The target is an iron-sulfur cluster biosynthesis family protein from Virgibacillus.

Target sequence: MKLAITESALERLQAVGANRYANLLLWYDIEGCGCGVNGVNRILFTNDMKDTYKKVDNNSDFCVWVPEQQMIFFAEEMTLERRGGLLRLKSASEMLNAFISPQSLLDFPEQIKS

Starting antibody Fv, numbered sequentially along each chain: VH: QVQLQESGPGLVKPSETLSLTCTVSGGSIRFSEFSWIRQPPGKGLEWIGYINYFGKTNYNPSLKSRVTISVDTAKNQFSLNLNSVTAADTAVYYCARTDSYDINDFEVEAGLGVWGQGTPVTVSS VL: DIVMTQSPLSLPVTPGEPASMSCRSSQSLVDFDGDSRLDWYLQKPGQSPQLLIYLASNRESGVSDRFSGSGSGTNFTLKISRVEAEDVGVYYCMQSLQTPYTFGPGTKVDIK

Predicted complex (target, then binder):
Amino acid sequence: MKLAITESALERLQAVGANRYANLLLWYDIEGCGCGVNGVNRILFTNDMKDTYKKVDNNSDFCVWVPEQQMIFFAEEMTLERRGGLLRLKSASEMLNAFISPQSLLDFPEQIKS
Amino acid sequence: QVQLQESGPGLVKPSETLSLTCTVSGGSIRFSEFSWIRQPPGKGLEWIGYINYFGKTNYNPSLKSRVTISVDTAKNQFSLNLNSVTAADTAVYYCARTDSYDINDFEVEAGLGVWGQGTPVTVSS
Amino acid sequence: DIVMTQSPLSLPVTPGEPASMSCRSSQSLVDFDGDSRLDWYLQKPGQSPQLLIYLASNRESGVSDRFSGSGSGTNFTLKISRVEAEDVGVYYCMQSLQTPYTFGPGTKVDIK
């Protein structure tokens, strides 16, 4: 699994969390969906690591991770890029999340804390 | 200023392998795709393929069975190998970088904004 | 493969006058974001190609404002408002919507 981070997306990540976090977690979040069926692909800064996290190869100095059981909700090759004030996560064939706010990078789901 | 420089032998015998290297200076290879393009004498441009930092490639189907593009991140270089060459492979070979632009606050990767000077290669007995 | 065509293939020009050339693709070049993935390059005699216009209408840094690109989808135009002697060379369009990336055959611009 690979994540290509564009230069301007990396600058945004560094502005939000480089002094506080060395790790990014790809997380499929089912708690935030009012429909109860589909989750949301998220990116989170974290200092909390679990043995079930698998490393995601990337082109930045951040370590990127994904829970092993959630890998099926992501793509083998992904791009994180900047779109205005937001970030966007995509693969070659689909948009995984078009609306990643800088604030959401710091917004920890309850499931991670357990 | 980012600069690209092609290097390699100018003469290759038929049926052998053409090997070229593109050296990137004045910038990082981390964020860009890099292409090989060729131009036969007196003719137009042909895109051969590209490579990214992770070593992911995409090749022109017309050459796919014979071409390999690779990257050496430690040397800031990427390379072209073209197997089983014929006289039809005689051309000037260019390397080029895809640039990133900011259009109305949106990042866009488009355009081969940096080119090497080109290296002529002749396939002859 | 997306086929690119250009016209005219040869364009004799007079310095100080405007010039125009066209590029056509065999299918739409509009990407998911609505951008037309069409670039224009100039190859001056004895030189490497240089980028003039990216995404149909955006001028590369350092390119004279005498150059302008327009069009969308399958039909594209490059214009030079006032031709200068240094504009001589071959102008190529290229699509980057899908691999293989493909160039047009070029428009050769020469002084009359």

Every structure and binding outcome here is a computed prediction, and nothing has been measured.

## Heavy-chain 107, light-chain 33

Would heavy-chain E107R with light-chain D33L hurt the binder's grip?

Result: Yes, predicted binding is far weaker, so the starting design remains the template, the best design so far. Heavy-chain Glu107 hydrogen-bonds to target Thr6, Ser8 and Arg82, while light-chain Asp33 forms salt bridges with target Arg83 and Arg88. The mutant cannot be placed reliably. Losing two acids beside these arginines is a plausible cause, though the swaps' effects cannot be separated.

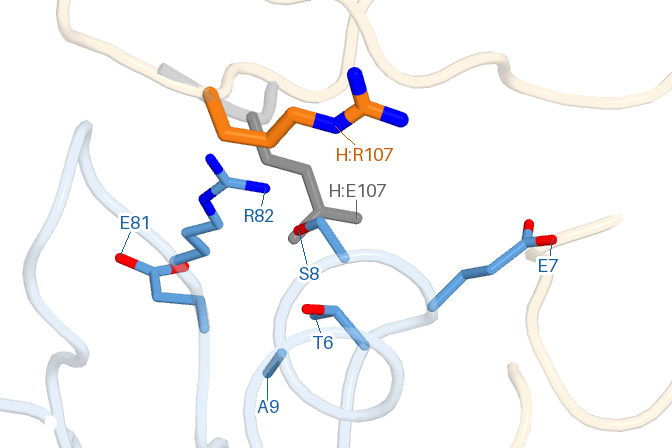
Heavy-chain E107R near target Thr6, Ser8 and Arg82, with the old side chain gray, the new one orange and target residues blue. In every panel, a dashed line is a polar contact in that particular model; the discussion ignores those that don't recur across predictions.

## Heavy-chain 30

Does heavy-chain R30L reduce affinity?

Result: Yes, predicted affinity falls. Arg30 lies against target Asn59 and forms a salt bridge with target Asp61. Leucine cannot pair with that charge, which may explain the loss, but the mutant's position is uncertain.

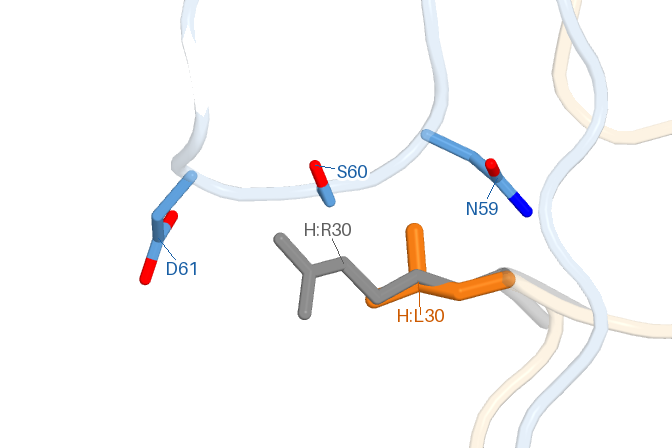
Heavy-chain R30L near target Asn59, Ser60 and Asp61.

## Heavy-chain 31 and 54

Does heavy-chain F31Y/F54L make the binder bind better?

Result: No, it is predicted to bind far worse. Phe31 rests on target Thr6, Glu7 and Leu10, and Phe54 covers target Lys2, Leu3, Ala4, Asp57 and Asn58. No dependable complex emerges. Either the added hydroxyl or the lost ring could disturb this packing.

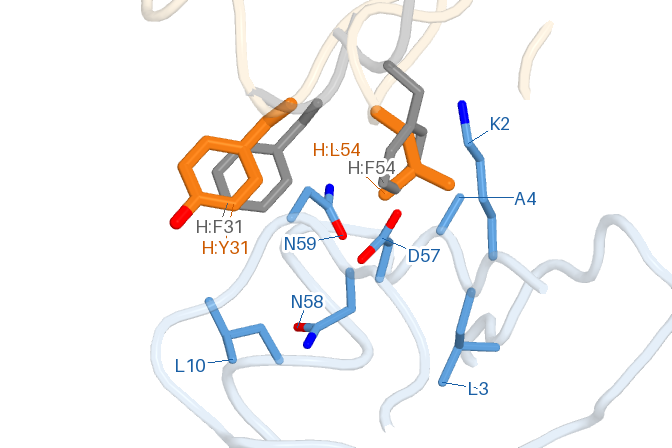
Heavy-chain F31Y/F54L near target Lys2, Ala4, Leu10 and Asn58.

## Heavy-chain 31

Is binding preserved, improved or reduced following heavy-chain F31L?

Result: Greatly reduced, in the prediction. The binding mode becomes uncertain although leucine is also hydrophobic. The patch around target Leu10 probably needs phenylalanine's broad, flat ring.

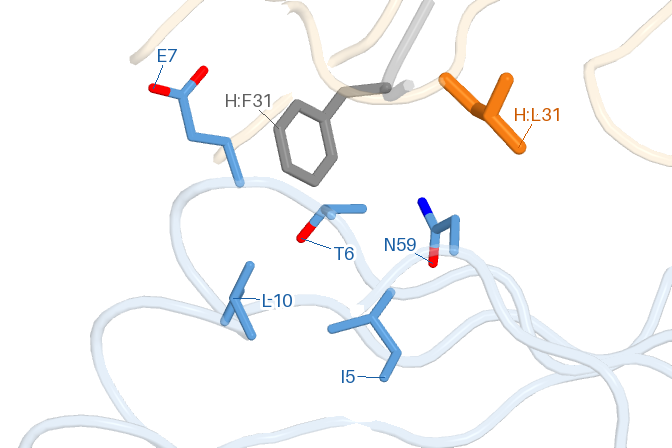
Heavy-chain F31L near target Thr6, Glu7 and Leu10.

## Heavy-chain 56

Would heavy-chain K56I weaken the binder's hold?

Result: No, it is predicted to strengthen it, and this mutant becomes the template. Lys56 forms a salt bridge with target Glu77. Ile56 gives that up but packs against both Glu77 and target Lys2, while light-chain Phe32 gains contact with target Met95. Charged side chains have nonpolar stems, and covering these may be worth more than the ion pair.

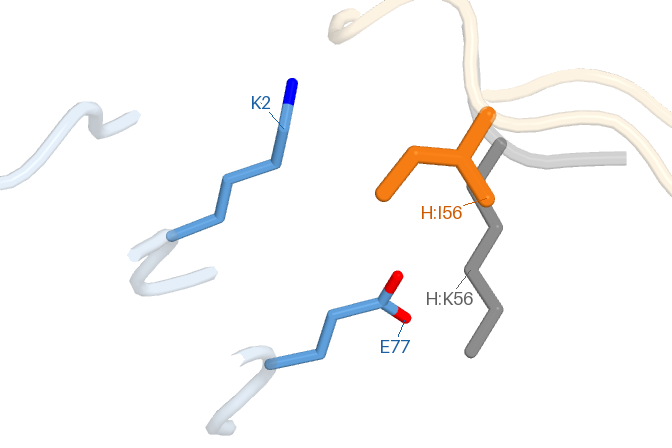
Heavy-chain K56I beside target Lys2 and Glu77.

## Heavy-chain 55

Does heavy-chain G55V lower affinity?

Result: Yes, predicted affinity drops sharply. Gly55 has no lasting target contact, and the mutant has no clear placement, so contacts offer no explanation. With its present neighbors, this CDR-H2 position may need glycine's small size or flexibility.

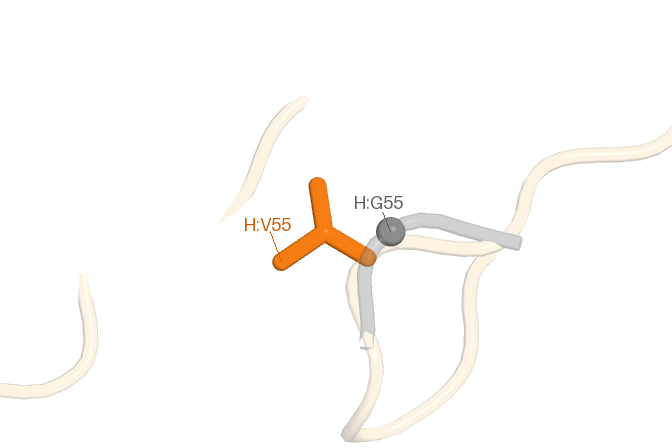
Heavy-chain G55V, with no target residue close enough to draw.

## Heavy-chain 34, 54 and 55

Does heavy-chain F34W/F54R/G55V improve binding?

Result: Yes, predicted binding goes up, making this the template. Arg54 gives up much of Phe54's packing but hydrogen-bonds to the backbone of target Asn58 and still touches Asn59. Val55 takes over contacts with target Ala4, Asp57 and Asn58, and its backbone bonds to target Lys2. Heavy-chain Tyr53 now reaches target Ala4, Ile5 and Thr6. Position 34 stays off the target.

Since G55V alone is harmful, valine evidently depends on its neighbors, perhaps using space that Phe54 vacates. No single swap can take the credit.

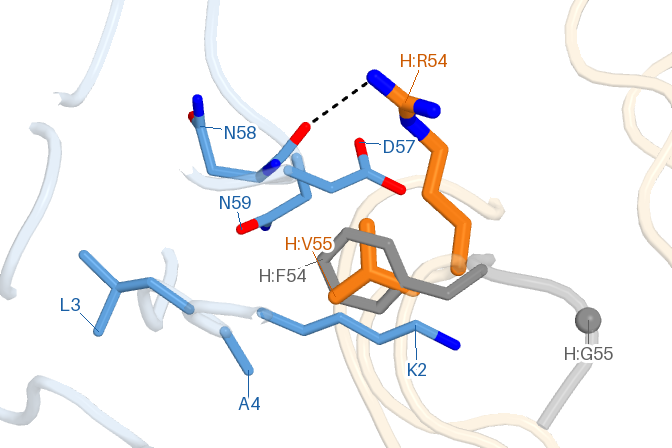
Heavy-chain F54R/G55V near target Lys2, Ala4, Asp57 and Asn58.

## Heavy-chain 30 and 53

Is binding kept, raised or lowered by heavy-chain R30P/Y53H?

Result: Lowered, as modelled. Pro30 keeps a backbone hydrogen bond to target Asn59 but loses arginine's second bond there and its salt bridge to target Asp61. The smaller His53 no longer reaches target Ile5, and heavy-chain Phe31 slips off target Thr6. Either swap could be responsible.

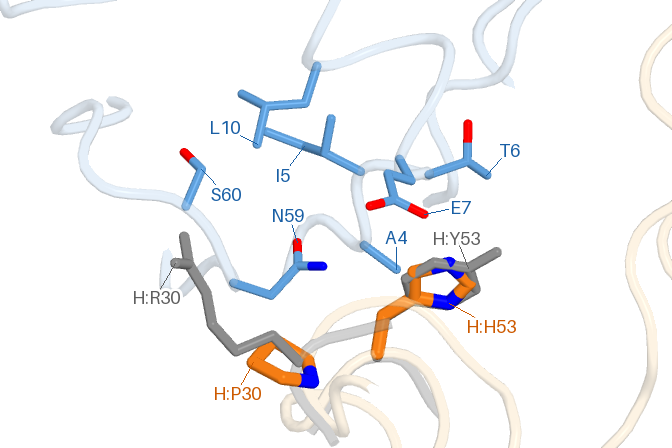
Heavy-chain R30P/Y53H near target Ala4, Ile5, Thr6 and Asn59.

## Heavy-chain 106

Would heavy-chain F106Y hurt the grip?

Result: No, binding is expected to hold steady, and the template is unchanged. Phe106 lies against target Arg83 and Gly84, whereas tyrosine touches only Arg83. A ring against the arginine may be what matters.

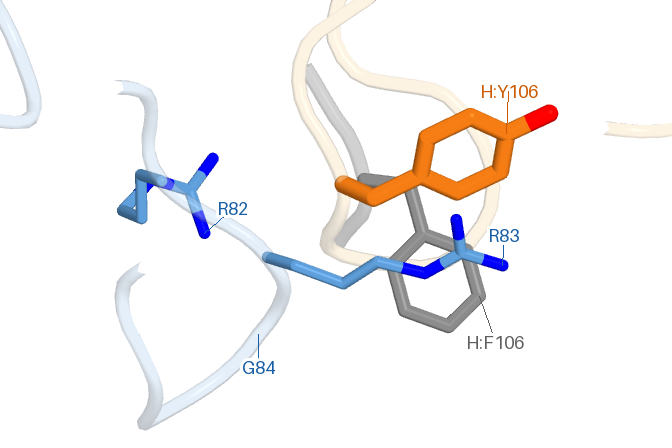
Heavy-chain F106Y beside target Arg83 and Gly84.

## Heavy-chain 107

Does heavy-chain E107Q reduce affinity?

Result: Yes, computed affinity declines. Glu107 hydrogen-bonds to target Thr6, Ser8 and the Arg82 backbone, but glutamine only grazes Ser8 and Arg82. Binding suffers even though heavy-chain Glu109 no longer sits near the like-charged target Glu81. The site seems to want a carboxylate, which accepts hydrogen bonds through both oxygens, consistent with the earlier E107R mutant.

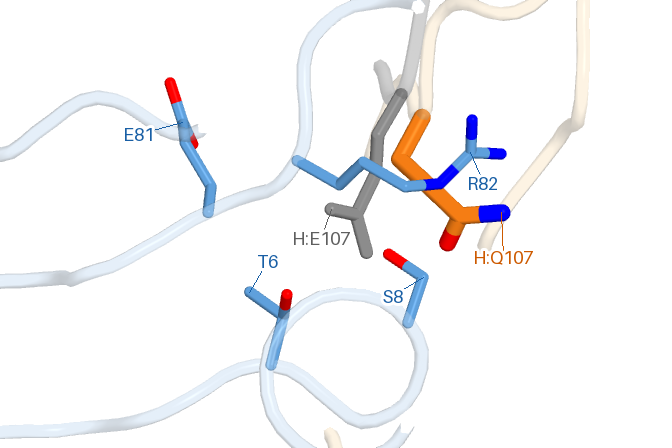
Heavy-chain E107Q near target Thr6, Ser8 and Arg82.

## Heavy-chain 33 and 52

Does heavy-chain E33Q/N52K make binding stronger?

Result: Yes, predicted binding rises greatly, and this becomes the template. The contacts do not explain it. Neither original residue steadily touches the target, nor does Gln33. Lys52 just brushes target Thr79, and heavy-chain Val55 loses target Ala4. Removing an acid and adding a base might suit nearby target Glu77 and Glu81, or settle the binder's loops.

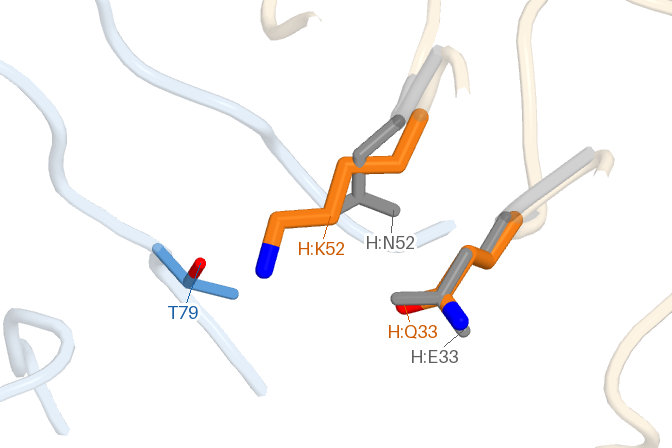
Heavy-chain E33Q/N52K near target Thr79.

## Heavy-chain 53 and 102, light-chain 33

Is binding preserved, improved or reduced after heavy-chain Y53H/D102L with light-chain D33L?

Result: Reduced, by prediction. His53 loses tyrosine's contacts with target Ile5 and Asn59. The leucines remove salt bridges from heavy-chain Asp102 to target Arg82 and from light-chain Asp33 to target Arg83 and Arg88. Heavy-chain Asp105 also lets go of Arg82. New packing by heavy-chain Val55 and Phe106 apparently cannot compensate, though the blame cannot be divided among the swaps.

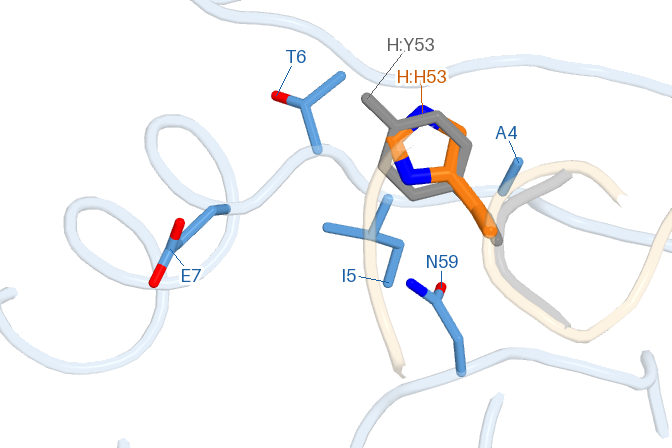
Heavy-chain Y53H near target Ala4, Ile5, Thr6 and Asn59.

## Heavy-chain 106 again

Would heavy-chain F106Y weaken the template that now carries E33Q/N52K?

Result: No, predicted binding stays about level, and Phe106 is retained. Tyrosine again keeps target Arg83 and loses Gly84, suggesting that the Gly84 contact contributes little.

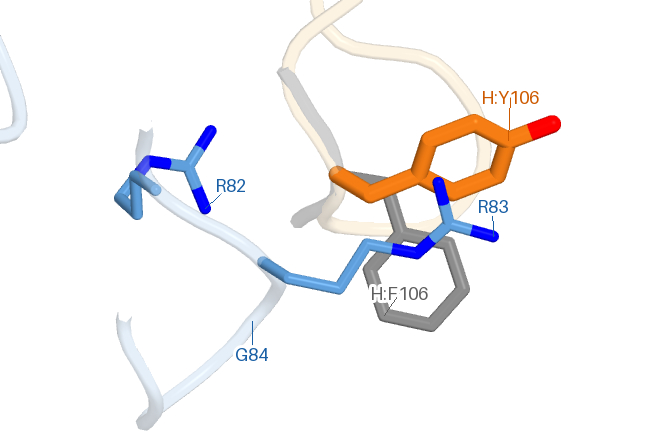
Heavy-chain F106Y near target Arg82, Arg83 and Gly84.

## Heavy-chain 54 and 55, light-chain 32

Does heavy-chain R54F/V55G with light-chain F32M lower affinity?

Result: Yes, predicted affinity falls steeply. The restored Phe54 touches more target residues than arginine but lacks its hydrogen bond to target Asn58. Gly55 keeps the backbone bond to target Lys2 while losing valine's packing. Light-chain Met32 holds target Ser93 and Glu94 but not Met95. The loss fits the value of the Arg54 and Val55 pair, though the light-chain swap may contribute.

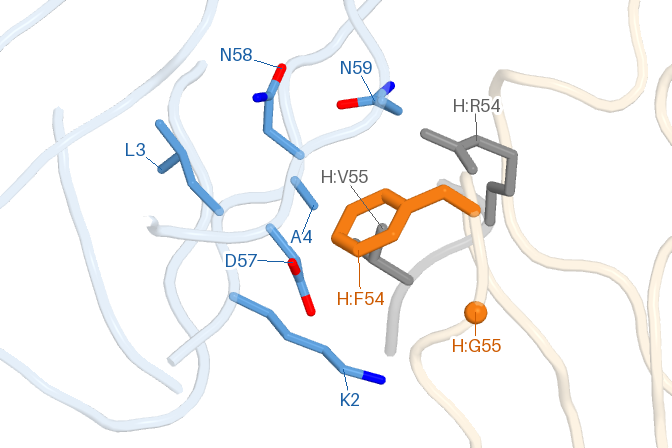
Heavy-chain R54F/V55G near target Lys2, Asp57, Asn58 and Asn59.

## Heavy-chain 105

Does heavy-chain D105E make the binder bind better?

Result: No, predicted binding is about the same, and Asp105 stays. Glutamate loses the salt bridge to target Arg82 and the packing on target Gly84 but keeps backbone hydrogen bonds to both. These may matter more than the side chain, especially with heavy-chain Asp102 available to pair with Arg82.

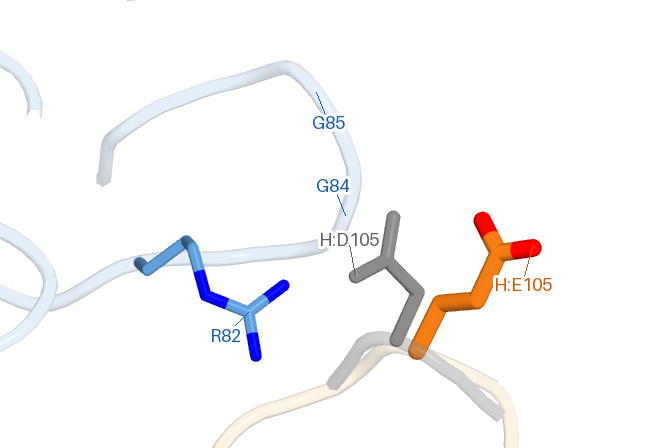
Heavy-chain D105E near target Arg82, Gly84 and Gly85.

## The best design

The best design carries heavy-chain E33Q/F34W/N52K/F54R/G55V/K56I and the original light chain. It is predicted to bind far better than the start, with a confidently modelled interface.

Final sequences: VH: QVQLQESGPGLVKPSETLSLTCTVSGGSIRFSQWSWIRQPPGKGLEWIGYIKYRVITNYNPSLKSRVTISVDTAKNQFSLNLNSVTAADTAVYYCARTDSYDINDFEVEAGLGVWGQGTPVTVSS VL: DIVMTQSPLSLPVTPGEPASMSCRSSQSLVDFDGDSRLDWYLQKPGQSPQLLIYLASNRESGVSDRFSGSGSGTNFTLKISRVEAEDVGVYYCMQSLQTPYTFGPGTKVDIK

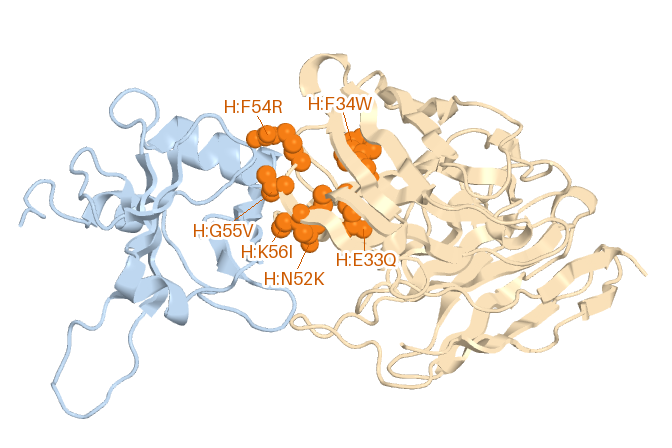
The final complex, with the target pale blue, the binder pale orange and side chains that differ from the start as orange spheres.

## What does this target want?

Along the target's N-terminal stretch and the loop around Asn59, the predictions favor heavy-chain Phe31 and Tyr53 for aromatic packing, Arg30 and Arg54 for hydrogen bonding, and nonpolar Val55 and Ile56. Val55 is favored only alongside Arg54 and Trp34. Heavy-chain Gln33 and Lys52 are favored as a pair despite little direct contact.

On the other side, the predictions favor heavy-chain Glu107 at target Thr6 and Ser8, and support keeping heavy-chain Asp102 and light-chain Asp33 against target Arg82, Arg83 and Arg88. Light-chain Phe32 supplies packing on target Met95. Heavy-chain 105 accepts either acid, and 106 accepts phenylalanine or tyrosine.

The predictions disfavor shrinking heavy-chain Phe31, replacing Arg30 with a nonpolar residue, neutralizing Glu107, stripping the acids that face the target's arginines, and adding Val55 without its companion swaps.